# Designing a helical minibinder for archaeal MoaE

A tryptophan on a β-strand is the landmark of this site on MoaE, an archaeal molybdenum cofactor biosynthesis protein. Around it lie a second tryptophan, a loop tyrosine, a helix bearing a methionine and several charged side chains. The binder is a 67-residue miniprotein that meets this surface with two helices.

Target: MIKIQREDFDVGGLHASLKTRGSGCVVTFVGTVRDTSDGRPVSRMSIEVYEGMARAQLEAIAGEAADKFGVDRVEVVHRYGDLEVGDNIVFIGVSAGHRDQGFEACRYMIDELKKRVPIWKREYTPDGVVWVEGDRREQGPG

Starting binder: SKMSFPEMLIDTLNELLKPINAIIRIAKSGLSTAEKIRKVLENLNKIKIITKSFIDYAKIELRKAEQ

Computed backbone of the complex, before any changes:
């Protein structure tokens, strides 16, 4: 299931929906708004999305992860609009037969989302607004 | 439920009109040169992101059609 929405989502409900009788693991990632970015304090965030293409790309990414790693279920919810520190941004979850499949699939989907999904962020600091300019680039840890 | 390639192409062109029209309005505005450049760069970045995503999508659709 893929959703692109302004509203928050129920992490526990999404996690539960991934379970199947044949799956041996559930692997989930939840992106949240941090109070710092690139050494700057962040007070809040605004996210814009091209929803039509974002849906198409997330569907493609989910299909690729299933083909490459053999997942049983996929859940993706991505938010847009105005977010506060600590708010959920994105849920990516997979269920699979074994943990290696689950971790590899989830990591693949996170990395491909950052590369391909048409999202742009505005970060607000006490001193002003910082745009995330250029392509969404894969960041190091954290 | 899924958009066809021609529907996605038209939809993407319509989405690109938003930052393009914003650039035209900025060019005609009374903003300072520095403000115009900053706002134009922001909208050019949106155009770049949308275009890249469509190219990725189109390459996937081409492979499907050639199978």
């Amino acid at each position: 299931m893929i959703k692109i929405q302004r509203e928050d989502f129920d992490v526990g409900g999404l996690h539960a929906s991934l379970k199947t009788r044949g799956s041996g693991c559930v692997v989930t990632f939840v992106g949240t708004v941090r109070d710092t970015s690139d050494g700057r304090p962040v007070s809040r965030m605004s996210i814009e999305v091209y929803e039509g293409m974002a849906r198409a790309q997330l569907e493609a990414i989910a299909g690729e992860a299933a083909d490459k790693f053999g997942v049983d279920r996929v859940e993706v919810v991505h938010r847009y609009g105005d977010l506060e520190v600590g708010d959920n941004i994105v849920f990516i979850g997979v269920s699979a037969g074994h943990r290696d499949q689950g971790f590899e699939a989830c990591r693949y989907m996170i990395d491909e989302l950052k590369k391909r999904v048409p999202i742009w962020k505005r970060e607000y600091t006490p001193d002003g607004v910082v745009w995330v300019e250029g392509d969404r680039r894969e960041q190091g840890p954290g | 439920s899924k958009m066809s390639f021609p529907e996605m192409l038209i939809d993407t062109l319509n989405e690109l009109l938003k930052p393009i029209n914003a650039i035209i309005r900025i060019a005609k505005s009374g903003l300072s040169t520095a403000e115009k450049i900053r706002k134009v760069l922001e909208n050019l970045n949106k155009i770049k992101i949308i275009t890249k995503s469509f190219i990725d999508y189109a390459k996937i659709e081409l492979r499907k059609a050639e199978q």

Every structure and outcome here is computed, and none is measured. Each step mutates the best design so far, called the parent, and is compared with it.

## The target's Met53 helix and Tyr50 loop

Step 1 changes the binder's tyrosine 57 to phenylalanine. This helix 2 residue rests against the target's Met53 and Ala56. The model suggests that affinity stays about where it was, so the parent stands. Phe57 keeps both contacts, which implies that the ring matters more than its hydroxyl.

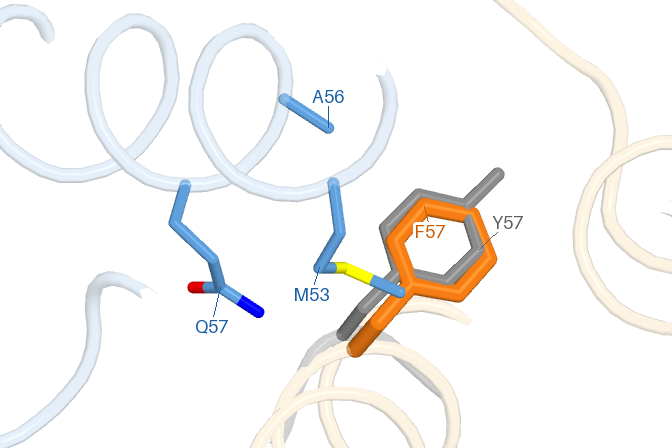
Tyrosine 57 to phenylalanine, with the old side chain in gray, the new one in orange and the target's Met53, Ala56 and Gln57 in blue. These views use one predicted model apiece and draw its polar contacts as dashes; the text goes by what most predictions agree on, which may be fewer bonds.

Step 2 changes glutamate 15 to alanine on helix 1, where the glutamate leans on the target's Tyr50. The predicted consequence for complex formation is a loss, and the mutation is dropped. Ala15 still touches Tyr50, but the binder's Thr12 stops packing against that ring, and its Met8 gains contact with the target's Gly52. A methyl group may cover the tyrosine less well.

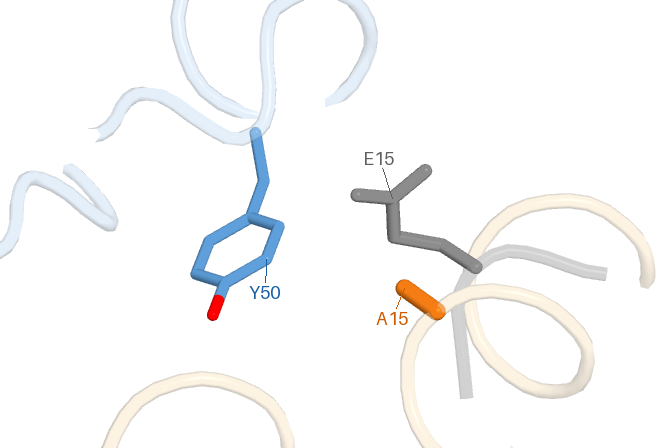
Glutamate 15 to alanine beside the target's Tyr50.

## Along helix 2 and back to Tyr50

Step 3 combines lysine 46 to aspartate with lysine 52 to asparagine. Lys46 forms a salt bridge with the target's Glu48 and lies against Trp120, while Lys52 hydrogen-bonds to the backbone of the target's Lys115. Against the parent, the predicted outcome is a large loss, and the pair is discarded. No reliable complex emerges. A short carboxylate may cover Trp120 poorly and repel Glu48, but the two mutations cannot be separated.

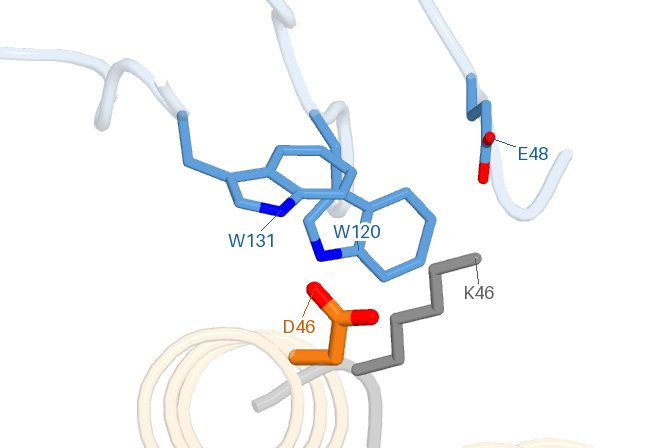
Lysine 46 to aspartate near the target's Glu48, Trp120 and Trp131.

Step 4 changes serine 53 to methionine and aspartate 56 to tryptophan. Ser53 hydrogen-bonds with the target's Gln57 and the backbone of Arg116, and touches Pro118. Asp56 only grazes Gln57 and Arg116. The model puts affinity far lower, so neither is kept. The binder's placement becomes uncertain, plausibly because one or both bulky residues crowd a close, polar fit.

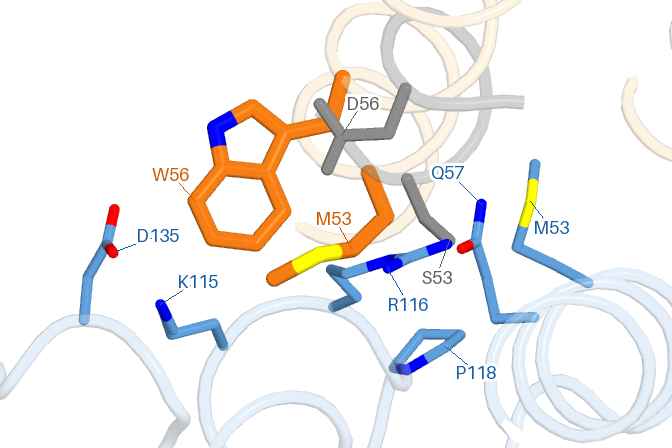
Serine 53 to methionine and aspartate 56 to tryptophan near the target's Gln57, Arg116 and Pro118.

Step 5 pairs threonine 12 to leucine with lysine 52 to proline. Thr12 both hydrogen-bonds to and nestles against the target's Tyr50, and Lys52 reaches the target's Lys115 backbone. Complex formation is predicted to suffer badly, and the parent stays. There is no trustworthy docked structure. Leucine lacks threonine's hydroxyl and proline tends to break helices, so either could be responsible.

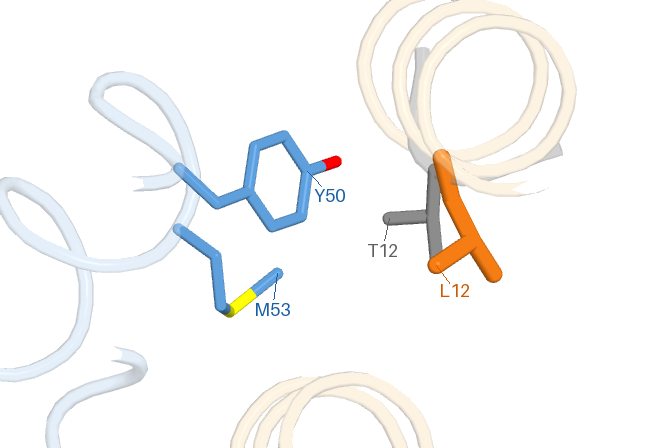
Threonine 12 to leucine beside the target's Tyr50 and Met53.

## The rim of the site and positions away from it

Step 6 changes glutamate 15 to tyrosine and glutamate 42 to serine. Glu15 touches the target's Tyr50, while Glu42, on helix 2, pairs with Arg122 and lies against Trp131. The computed binding outcome is a wash, leaving the parent in place. Tyr15 still meets Tyr50, and Ser42 trades the salt bridge for a hydrogen bond to Trp131. The binder's Thr12 loses its packing here too, so that change alone probably doesn't explain step 2.

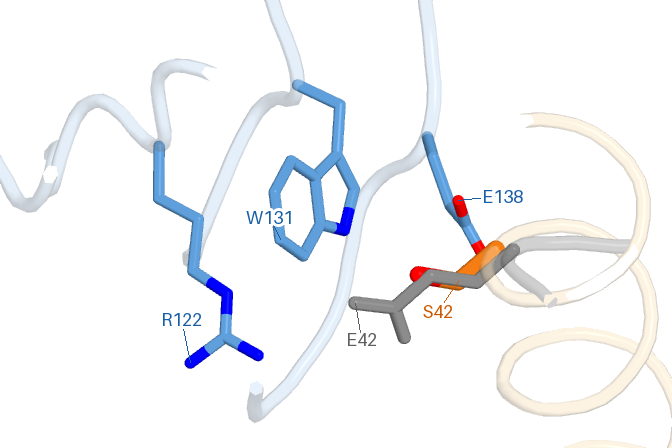
Glutamate 42 to serine near the target's Arg122 and Trp131.

Step 7 makes isoleucine 10 to valine on helix 1 and isoleucine 47 to leucine on helix 2. Neither isoleucine has lasting contact with the target. The model suggests little change in affinity, and the pair is not adopted. The replacements also stay clear of MoaE, and are presumably conservative enough to preserve the fold.

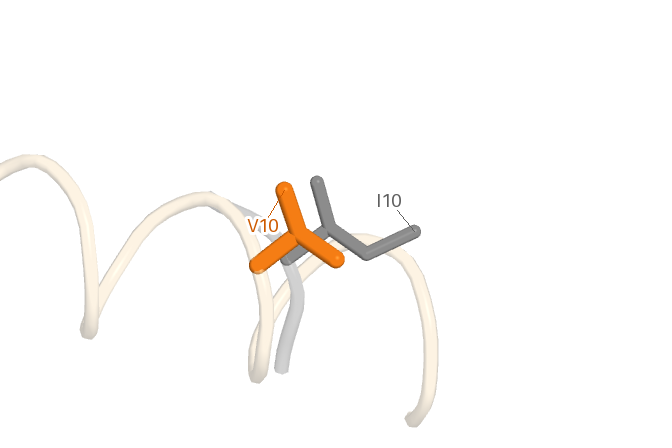
Isoleucine 10 to valine, with no target residue near enough to draw.

## The target's Met53, Pro118 and tryptophans

Step 8 changes methionine 8 to alanine and isoleucine 49 to valine. Met8, on helix 1, contacts the target's Met53, and Ile49, on helix 2, covers Pro118 and Trp120. The predicted effect on complex formation is a loss, so the parent is retained. Val49 keeps both partners, but Ala8 merely brushes the target's Tyr50, and both it and the binder's Phe54 are out of contact with Met53. Thinner hydrophobic packing is the likely cost, though neither mutation is tested alone.

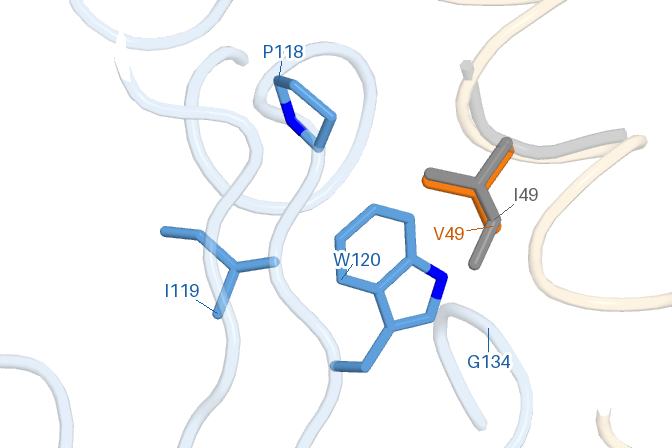
Isoleucine 49 to valine beside the target's Pro118 and Trp120.

Step 9 combines asparagine 45 to tyrosine with lysine 52 to tyrosine, both on helix 2. Asn45 skims the target's Glu133, and Lys52 bonds to the target's Lys115 backbone. Relative to the parent, predicted binding comes out even, and neither is carried forward. Tyr45 settles against Trp131 and Glu133, while Tyr52 finds no regular partner. The changes may cancel, or both may matter little.

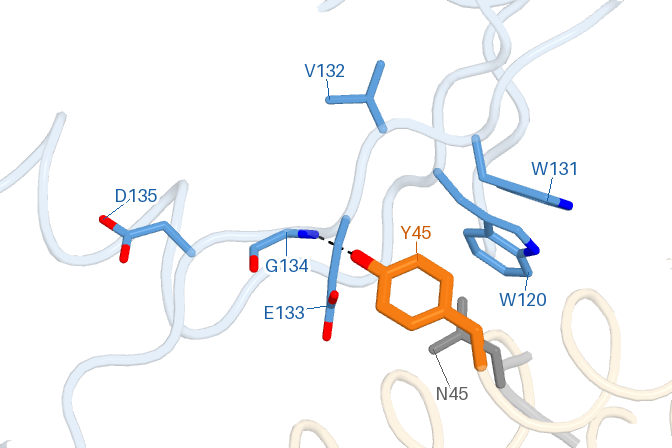
Asparagine 45 to tyrosine near the target's Trp131 and Glu133.

## The target's Gln57 and Arg116

Step 10 changes isoleucine 60 to glutamate. This helix 2 residue sits at the fringe of the target's Gln57, Ala60, Glu64 and Arg116. The model leaves affinity roughly where it was, and the parent is unchanged. Glu60 forms no persistent contact, even with Arg116, and the binder's Tyr57 slips off Ala56. The position seems too peripheral to contribute much.

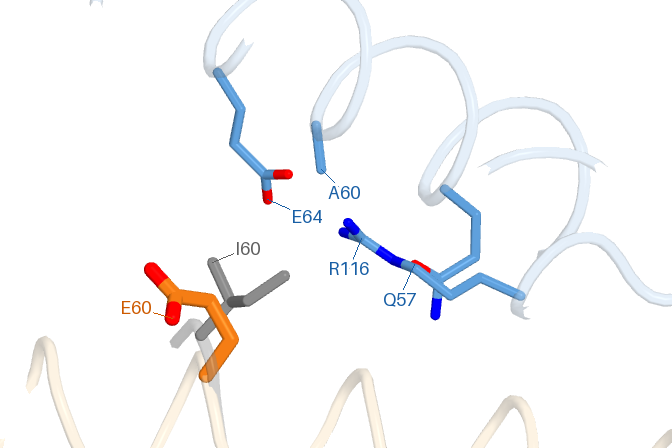
Isoleucine 60 to glutamate near the target's Gln57, Ala60, Glu64 and Arg116.

Step 11 pairs aspartate 56 to asparagine with tyrosine 57 to phenylalanine. Asp56 is only loosely in touch with the target's Gln57 and Arg116, and Tyr57 rests on Met53 and Ala56. The predicted consequence for complex formation is a gain, and this design becomes the parent.

Asn56 hydrogen-bonds to Gln57 and Arg116 and lies along the arginine. Phe57 keeps the tyrosine's contacts, while the binder's Lys52 loses its bond to the target backbone. Since Phe57 alone made little difference in step 1, the asparagine probably deserves the credit. Its amide can both donate and accept hydrogen bonds, which should suit a glutamine next to an arginine.

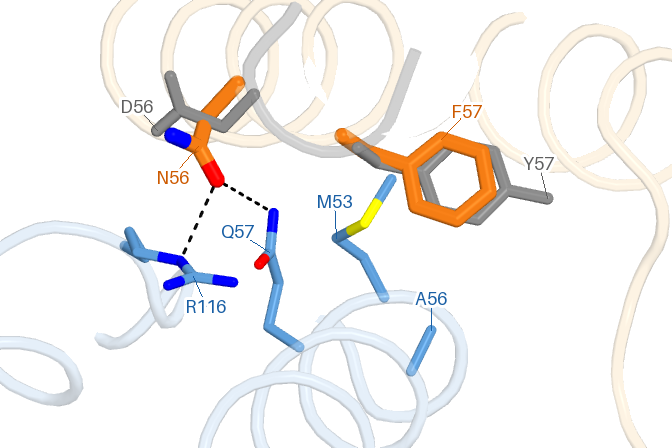
Tyrosine 57 to phenylalanine and aspartate 56 to asparagine beside the target's Met53, Ala56, Gln57 and Arg116.

## The target's Trp120 and Tyr50

Step 12 changes lysine 46 to glutamate and phenylalanine 57 back to tyrosine. Lys46 lies on the target's Trp120 and pairs with Glu48, but is also close to the positive Arg122. Phe57 touches Met53 and Ala56. The computed binding outcome is a gain over the parent, so both mutations carry forward.

Glu46 stays against Trp120, hydrogen-bonds to it and forms a salt bridge with Arg122, although it now sits near the negative Glu48. Tyr57 contacts only Met53. Step 1 hints that position 46 drives the gain, but it is not isolated here. Glutamate's extra methylene may give it a reach that aspartate lacked in step 3.

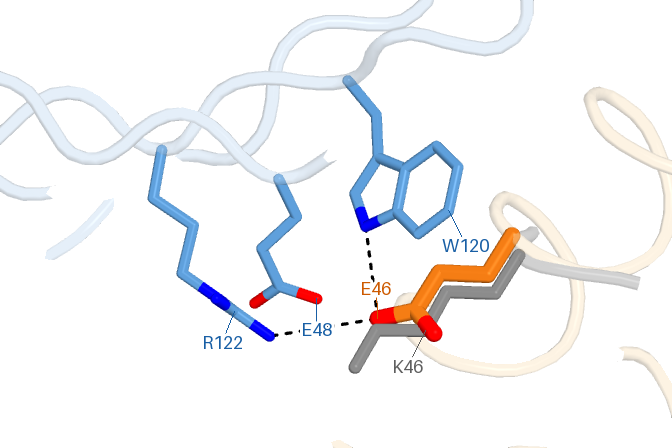
Lysine 46 to glutamate among the target's Glu48, Trp120 and Arg122.

Step 13 changes aspartate 11 to serine on helix 1. Asp11 hydrogen-bonds to the target's Tyr50 and presses against it. The model suggests that affinity holds about steady, and the parent keeps its aspartate. Ser11 retains the hydrogen bond without the packing, so a small polar group appears sufficient.

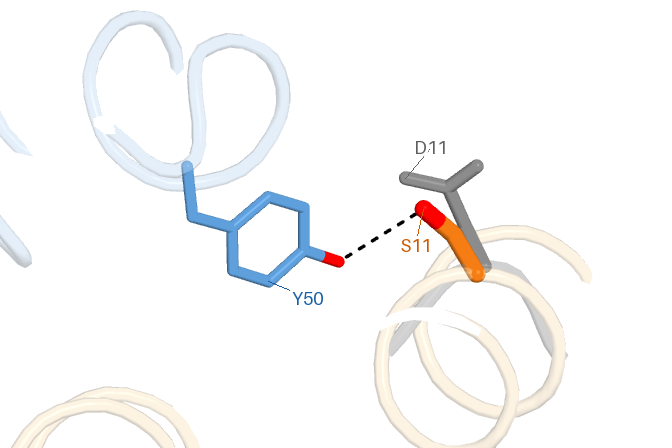
Aspartate 11 to serine beside the target's Tyr50.

Step 14 changes glutamate 15, another neighbor of the target's Tyr50, to leucine. The prediction for complex formation is a heavy loss, and the mutation is rejected. The model cannot settle on a bound arrangement, so no contacts explain the result. Alanine also fared worse, while tyrosine was tolerated alongside Ser42. The position may prefer a long side chain with a polar tip.

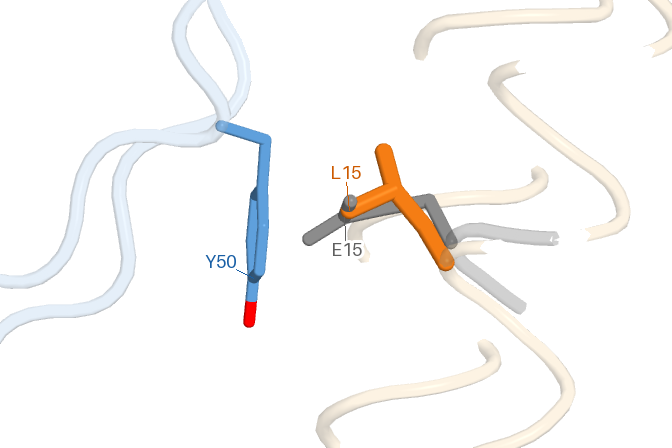
Glutamate 15 to leucine beside the target's Tyr50.

## The strands carrying the target's tryptophans

Step 15 changes glutamate 46 to isoleucine. Glu46 touches and hydrogen-bonds to the target's Trp120, pairs with Arg122 and lies near the like-charged Glu48. Compared with the parent, predicted binding improves, and this becomes the new parent.

Ile46 keeps only the contact with Trp120, and the binder's Lys48 loses a salt bridge to the target's Glu133. With oppositely charged neighbors on the target, either charge at position 46 meets some repulsion. Isoleucine probably avoids that conflict while giving the indole ring a nonpolar partner.

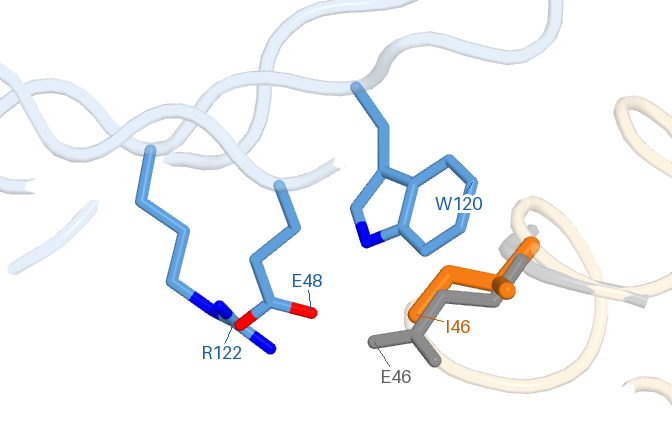
Glutamate 46 to isoleucine among the target's Glu48, Trp120 and Arg122.

Step 16 changes isoleucine 49 to glycine, at the position covering the target's Pro118 and Trp120. The model suggests that affinity falls far below the parent's, so the isoleucine stays. Gly49 hardly reaches either ring. Removing the side chain probably leaves a gap in the hydrophobic contact, and glycine may also loosen the helix.

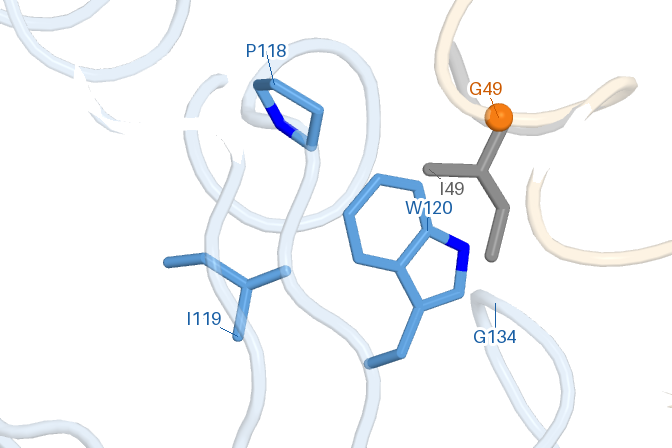
Isoleucine 49 to glycine beside the target's Pro118 and Trp120.

Step 17 changes glutamate 42 to aspartate. Glu42 pairs with the target's Arg122 and lies against Trp131. No real difference in complex formation is predicted, and the parent stands. Like serine in step 6, Asp42 gives up the salt bridge, keeps touching Trp131 and hydrogen-bonds to it. The bridge therefore looks replaceable.

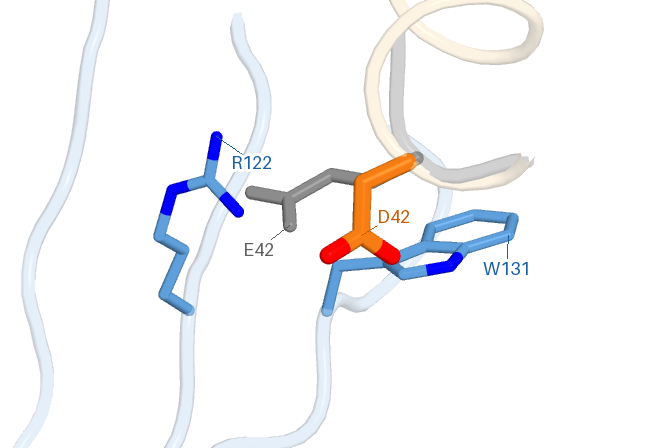
Glutamate 42 to aspartate near the target's Arg122 and Trp131.

## What this target wants

The best design comes from step 15. It differs from the start by lysine 46 to isoleucine and aspartate 56 to asparagine, and is predicted to bind far better, with a confidently modelled interface.

Final binder: SKMSFPEMLIDTLNELLKPINAIIRIAKSGLSTAEKIRKVLENLNIIKIITKSFINYAKIELRKAEQ

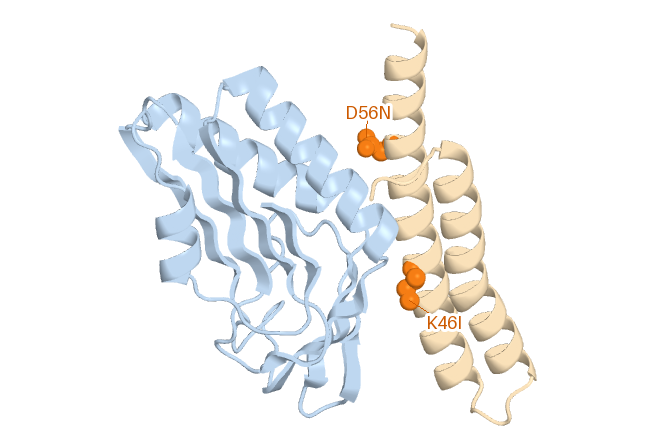
The final complex, with the target in pale blue, the binder in pale orange and the side chains that differ from the start as orange spheres.

The predictions favor hydrophobic cover for the target's Trp120 and Pro118, supplied by the binder's Ile46, Ile49 and Ile50. The target's Met53 is met by Met8, Phe54 and an aromatic ring at position 57, either tyrosine or phenylalanine.

Near the target's Gln57 and Arg116, they favor compact polar side chains, namely the binder's Ser53 and Asn56. Around the target's Tyr50, the modelled preference is a hydrogen-bonding group at position 11, Thr12 left in place, and a long, polar-tipped residue at 15. Binder position 42 accepts several polar residues against Trp131, and positions 10, 45, 47 and 60 tolerate the changes tried.

The predictions argue against glycine at 49 and alanine or leucine at 15, and they prefer isoleucine to a charge at 46. With less certainty, because the mutations came in pairs, they also discourage bulk at 53 and 56, trimming 8 and 49 together, aspartate at 46 with asparagine at 52, and leucine at 12 with proline at 52.